Interviewer: What is the target, and where does the binder sit?

Designer: It is a lysozyme from Pasteurellaceae. A 67-residue minibinder lies across a site made of loops, helices and a little strand. Every structure and outcome here is a computed prediction, untested by experiment.

Interviewer: The target sequence is: MKISEKGINHIIRDEGERLMAYQDIVGIWTIGVGHTGFVDGKPVARGMTITKEKSREILKVDLARFEKAVNANVKVPLTQNQFDALVSLAFNIGEGAFSRSTLVRKLNAGDYQGASQQFLVWKNAGGKVSQGLLNRRKREKALFDE

The starting binder is: DPSFNMYDPVEVKVKRKGESEIYTLKVRKSKINILIDELEEYFDPKELQIFYNDKEITLKELKKLFQ

Structure prediction before any mutation:
Amino acid sequence: MKISEKGINHIIRDEGERLMAYQDIVGIWTIGVGHTGFVDGKPVARGMTITKEKSREILKVDLARFEKAVNANVKVPLTQNQFDALVSLAFNIGEGAFSRSTLVRKLNAGDYQGASQQFLVWKNAGGKVSQGLLNRRKREKALFDE
Amino acid sequence: DPSFNMYDPVEVKVKRKGESEIYTLKVRKSKINILIDELEEYFDPKELQIFYNDKEITLKELKKLFQ
């Protein structure tokens, strides 16, 4: 499966889209939709800008590995909304944490409702509950449950 | 599932052998595999030097650390 436009818009809403490089709260140079590292072989750094078209192209490339992670690890049928929610979660927590999650285990056992509740466990930053992460998990869970 | 800090930064320094330019790359732990893919795309593996925690490592070793 591939993420839908609805799922992409959900990720953009949660991550934001910035066309000029900025540093996040921990000092990581970020551009586009949560993109770090390189753009066209150049490190993301002060003064870098991209077009909105370029931002969306980068996002599609970045999402490919998380789509692959959901497709490879989930062995039960998914609705498009369920797939989109799972890609959004994997995009935020990383494919490693996603693949090893209790969420994926419950989902592969046919426990869709138990998997839905497992979205809410991914709420901590720096050893403390982040209200921002919990709110994001609730939006992803709501999408999964549609 | 245990507490997970997706904002933990990972810092690596990379350069091409024989060149003086060093790229200091700081990314979220959850995004490290995107960076690894970019290193494979933009650097010749025979010429790529990677430094993590002040130790030179291979790209294969970096992948293994963050599986």

Could N33A cost the binder some of its grip?

Designer: No, the predicted grip stays about level with the baseline, meaning the best design so far. Alanine at this helix position still touches target Arg65 but loses the hydrogen bonds to it and to target Glu95, which seem dispensable. The change is not kept.

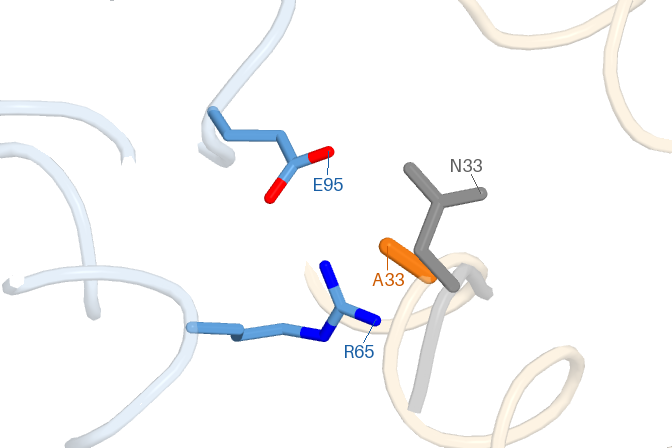
N33A beside target Arg65 and Glu95, with the old side chain gray, the new one orange and target residues blue. The close-ups each come from a single predicted structure, whose polar contacts are dashed; only those that persist from model to model count as bonds in the text.

Interviewer: True or false: Y23Q weakens binding.

Designer: True, it is predicted to weaken. On the binder's second strand, Tyr23 rests against target Phe38 and Pro43. Glutamine reaches only the proline, so the lost aromatic contact probably matters.

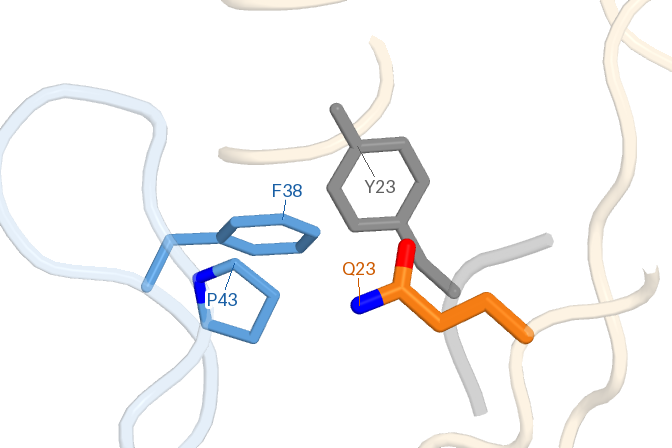
Y23Q beside target Phe38 and Pro43.

Interviewer: Should I expect Y7V+E38T to leave binding intact, or alter it?

Designer: Expect it to get far worse. Binder loop residue Tyr7 lies against target Ala125 and Leu133, while binder helix residue Glu38 hydrogen-bonds to target His35 and the backbone of target Phe38. Shorter side chains may not reach, but the variant has no reliable modelled placement, and neither change can be singled out.

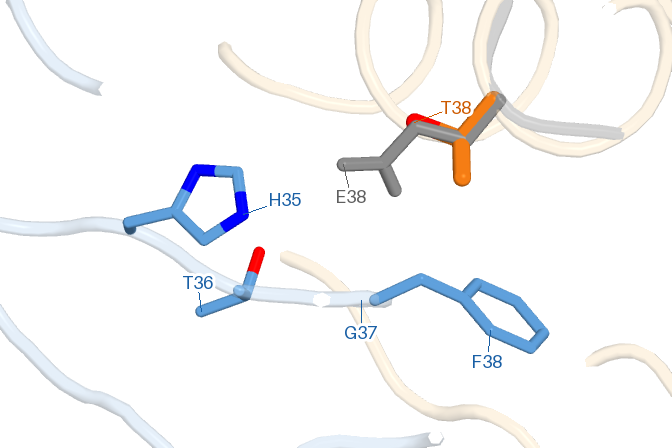
E38T beside target His35, Thr36, Gly37 and Phe38.

Interviewer: Could Y7F+E38Y loosen the grip?

Designer: Yes, the modelled grip loosens. Binder Phe7 keeps target Leu133 and trades target Ala125 for Asn92. Binder Tyr38 touches target His35 and Phe38 without glutamate's hydrogen bonds, a plausible cost, though either change could contribute.

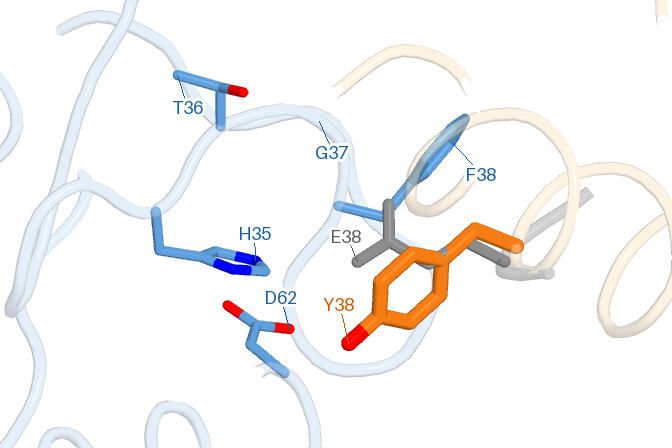
E38Y beside target His35, Phe38 and Asp62.

Interviewer: True or false: E38Q makes this a weaker binder.

Designer: False, it is predicted to be stronger, and becomes the baseline. Glutamine keeps glutamate's hydrogen bonds, adds one to the backbone of target Thr36 and touches target Gly37. Its amide can donate hydrogen bonds as well as accept them, which probably suits this loop's backbone.

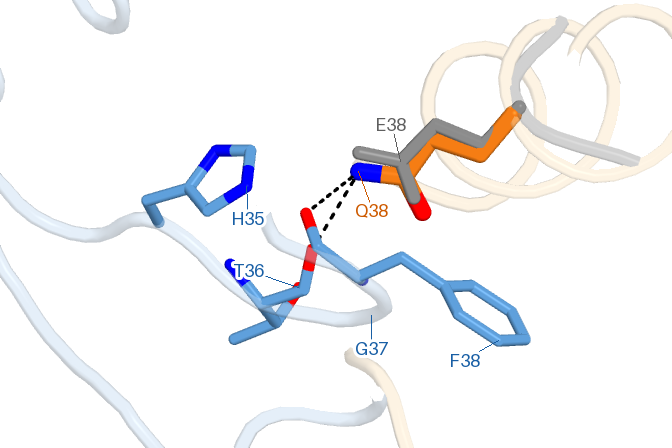
E38Q beside target His35, Thr36, Gly37 and Phe38.

Interviewer: Does N53K leave binding intact, or shift it?

Designer: It leaves predicted binding intact. Neither side chain at this binder loop position makes lasting contact with the target, and the baseline stays.

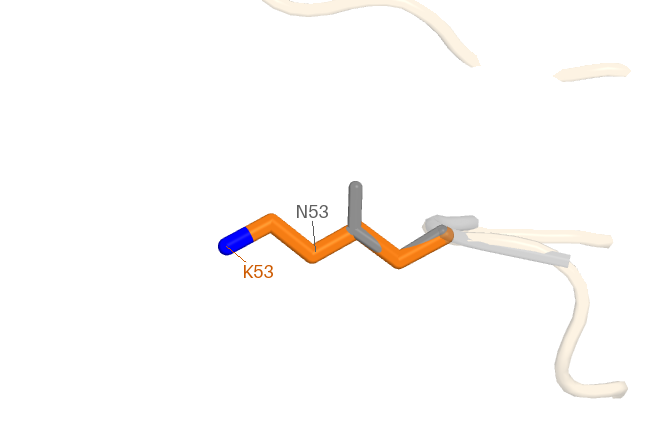
N53K, with no target residue near enough to draw.

Interviewer: Could L25Y cost some grip?

Designer: Yes, the predicted loss is large. Binder Leu25, on the second strand, sits against target Phe38. Tyrosine may be too bulky there, but the variant cannot be placed confidently enough to tell.

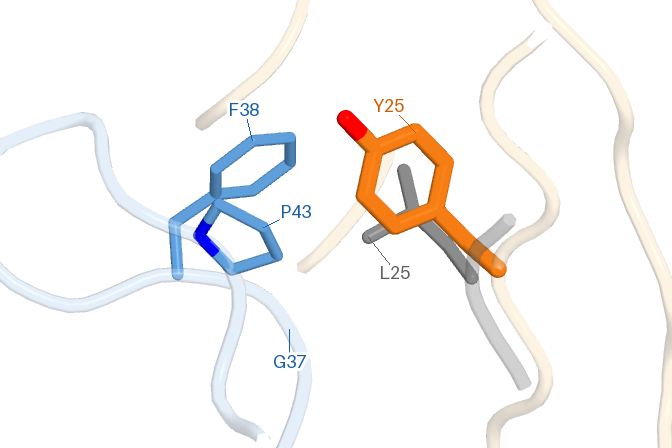
L25Y beside target Gly37, Phe38 and Pro43.

Interviewer: True or false: R28S+L35I weakens binding.

Designer: True, computed binding weakens. On the binder's strand, serine loses Arg28's salt bridge to target Asp24. In its helix, isoleucine loses Leu35's contact with target Phe38 and only grazes target Thr36 and Gly37. Either loss could be responsible.

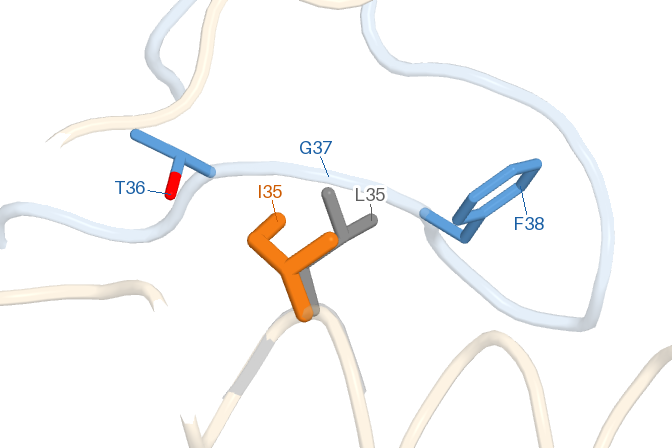
L35I beside target Thr36, Gly37 and Phe38.

Interviewer: Should I expect D37A to preserve binding, or alter it?

Designer: Expect it to be preserved. The binder's helix loses its salt bridge to target Arg65, but such pairs often add little when water competes for the charges. The baseline stays.

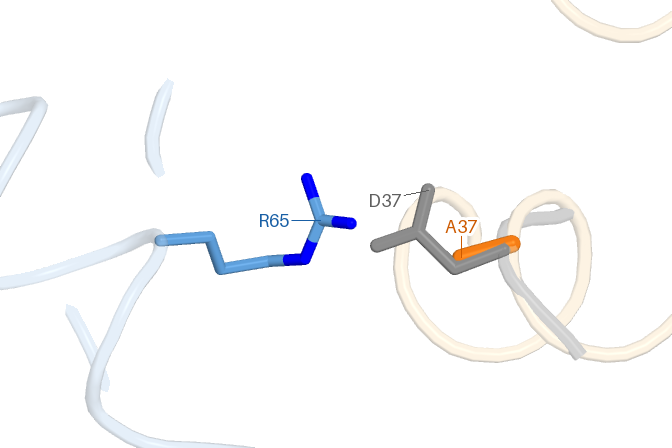
D37A beside target Arg65.

Interviewer: Could F43D loosen the binder's hold?

Designer: Yes, the predicted hold loosens greatly. Binder Phe43, just past the helix, meets target Phe38, whereas aspartate finds no stable partner. Binder Gln38 and Tyr42 also lose hydrogen bonds to the target backbone, suggesting that a charge in place of the ring unsettles the whole patch.

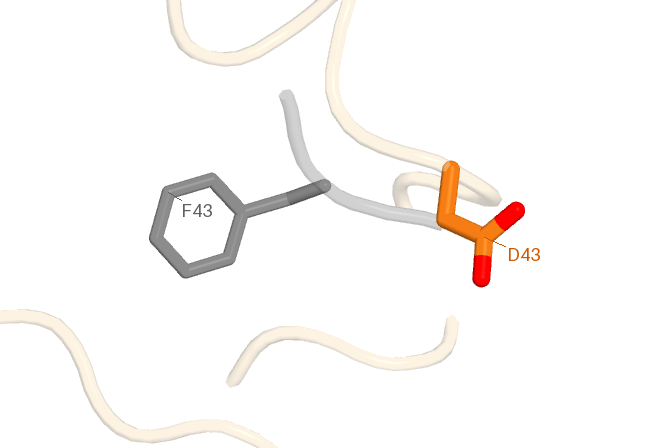
F43D, with the old binder laid onto the new pose and no target residue near enough to draw.

Interviewer: True or false: Y42H makes the binder weaker.

Designer: True, according to the prediction. Tyr42, in the binder's helix, covers target Phe38, Asp40 and Gly41 and hydrogen-bonds to that aspartate's backbone. Histidine loses the bond and the phenylalanine contact, probably for lack of reach.

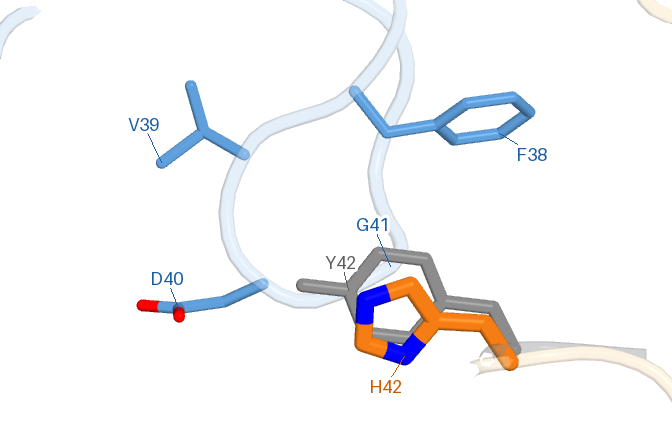
Y42H beside target Phe38, Asp40 and Gly41.

Interviewer: Does V27I+I34E leave binding intact, or shift it?

Designer: Modelled binding stays about the same, so neither is kept. Binder strand position 27 only brushes the target either way. In the helix, binder Glu34 keeps target Phe66 and sits near the like charge of target Asp62, perhaps offset by touching the target's positive Arg65.

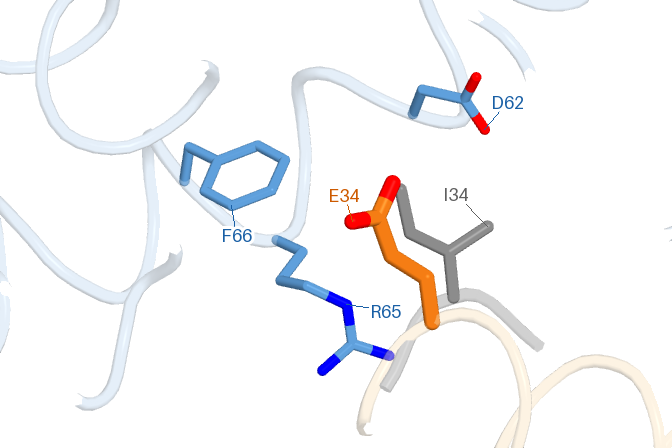
I34E beside target Asp62, Arg65 and Phe66.

Interviewer: Could L25I+V27T cost the binder some grip?

Designer: No, the predicted grip tightens, and both join the baseline. Binder Ile25 keeps target Phe38 and adds target Pro43. Binder Thr27, similar in size to valine, brings a hydroxyl that hydrogen-bonds to target Thr36. Both look useful, but this trial cannot divide the credit.

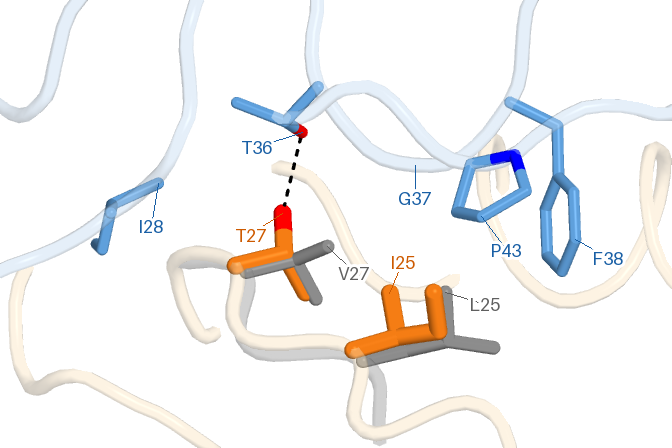
L25I+V27T beside target Thr36, Phe38 and Pro43.

Interviewer: True or false: K31R+Y42V weakens binding.

Designer: True, it is computed to weaken. Binder loop residue Arg31 keeps lysine's hydrogen bond to the backbone of target Phe91 and gains a salt bridge to target Glu15. Binder Val42, however, loses target Asp40 altogether, which may outweigh that gain.

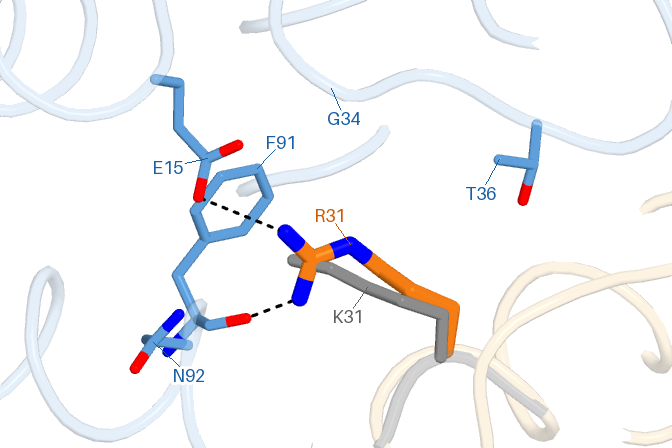
K31R beside target Glu15 and Phe91.

Interviewer: Should I expect Y7M+Q38Y to leave binding intact, or alter it?

Designer: Expect it to worsen. Binder Met7 keeps target Ala125 but loses target Asn92 and Leu133. Binder Tyr38 gives up glutamine's hydrogen bonds to the target loop. That echoes the earlier tyrosine there, though again position 7 changes too.

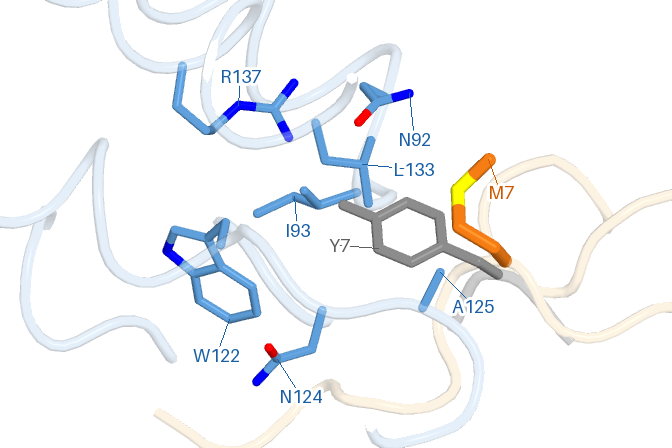
Y7M beside target Asn92, Ala125 and Leu133.

Interviewer: Could N5D loosen the grip?

Designer: No, the predicted grip stays much as before. Binder loop residue Asn5 has no lasting partner in the baseline, while aspartate touches target Ala125 and hydrogen-bonds to the backbone of target Gly126 and Gly127. Binder Tyr7 meanwhile loses target Asn92, perhaps cancelling the gain. The baseline stays.

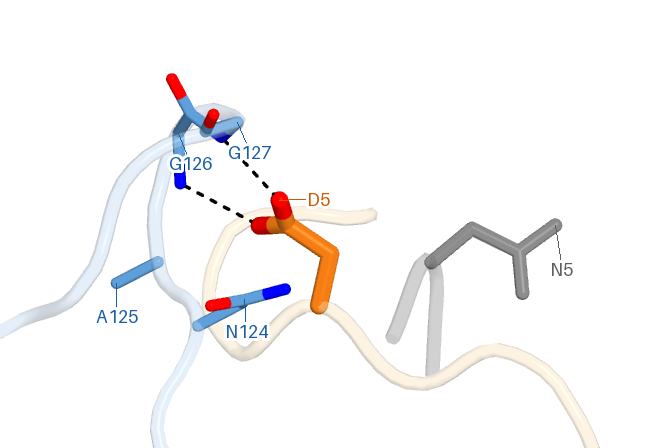
N5D beside target Ala125, Gly126 and Gly127.

Interviewer: True or false: K26F+K31Y makes this a weaker binder.

Designer: True, it is predicted to be far weaker. On the strand, binder Phe26 still touches target Ile28 but loses lysine's hydrogen bond to the backbone of target Val26. Binder Tyr31 keeps the bond to target Phe91, while its neighbour Ser30 loses one to target Asn92. Rings may fit poorly where flexible lysines sit, though the contacts hardly explain so large a drop.

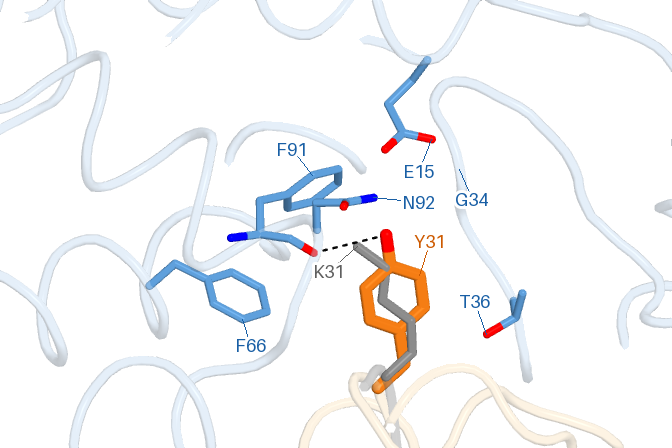
K31Y beside target Glu15, Phe91 and Asn92.

Interviewer: Does N5D+P9V leave binding intact, or shift it?

Designer: It shifts predicted binding for the better, and both join the baseline. Binder Asp5 again bonds to target Gly126 and Gly127. On the first strand, binder Val9 settles against target Val26 and Ile28, which proline only skims. Since N5D alone makes little difference, this hydrophobic contact probably drives the gain, possibly with the aspartate's help.

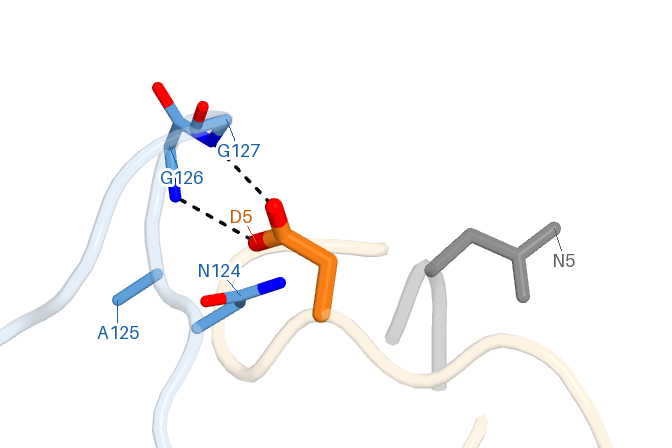
N5D beside target Asn124, Ala125, Gly126 and Gly127.

Interviewer: Could D37E+Y42K cost some grip?

Designer: Yes, the modelled grip loosens. Binder Glu37 preserves the salt bridge to target Arg65, but binder Lys42 touches only target Gly41, and binder Phe43 slips off target Phe38. Losing the tyrosine is the likelier cause.

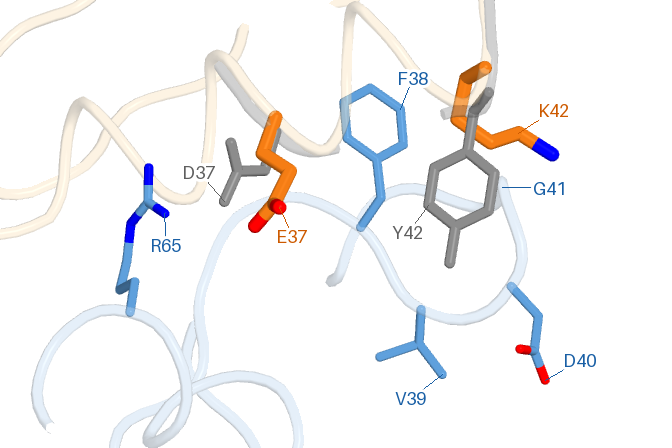
D37E+Y42K beside target Phe38, Asp40, Gly41 and Arg65.

Interviewer: Which design is best overall?

Designer: The one carrying N5D+P9V+L25I+V27T+E38Q. It is predicted to bind far better than the start, with a confidently modelled interface.

Its sequence is: DPSFDMYDVVEVKVKRKGESEIYTIKTRKSKINILIDQLEEYFDPKELQIFYNDKEITLKELKKLFQ

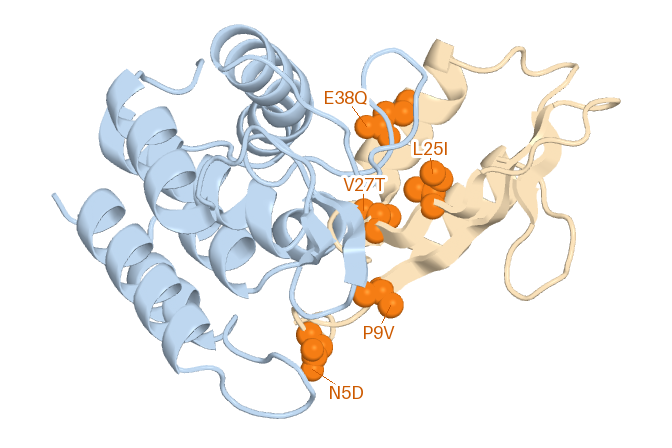
The final complex, with the target pale blue, the binder pale orange and side chains that differ from the start as orange spheres.

Interviewer: What does this target want from a binder?

Designer: The predictions favor hydrophobic and aromatic cover around target Phe38 and Pro43, supplied by binder Tyr23, Ile25, Leu35, Leu39, Tyr42 and Phe43. Alongside, they favor neutral hydrogen-bonding groups: binder Gln38 for target His35 and the nearby backbone, and probably binder Thr27 for target Thr36. A small hydrophobic residue at binder position 9 appears to suit target Val26 and Ile28.

They also favor keeping binder Tyr7, Lys26, Arg28 and Lys31, though that evidence comes only from paired changes. Binder positions 33, 37 and 53 tolerate the replacements tried. Avoid aspartate at binder position 43, tyrosine at 25 and probably 38, and giving up the tyrosines at 23 and 42. A new hydrogen bond or salt bridge does not guarantee better predicted binding, so weigh it against the contacts lost elsewhere.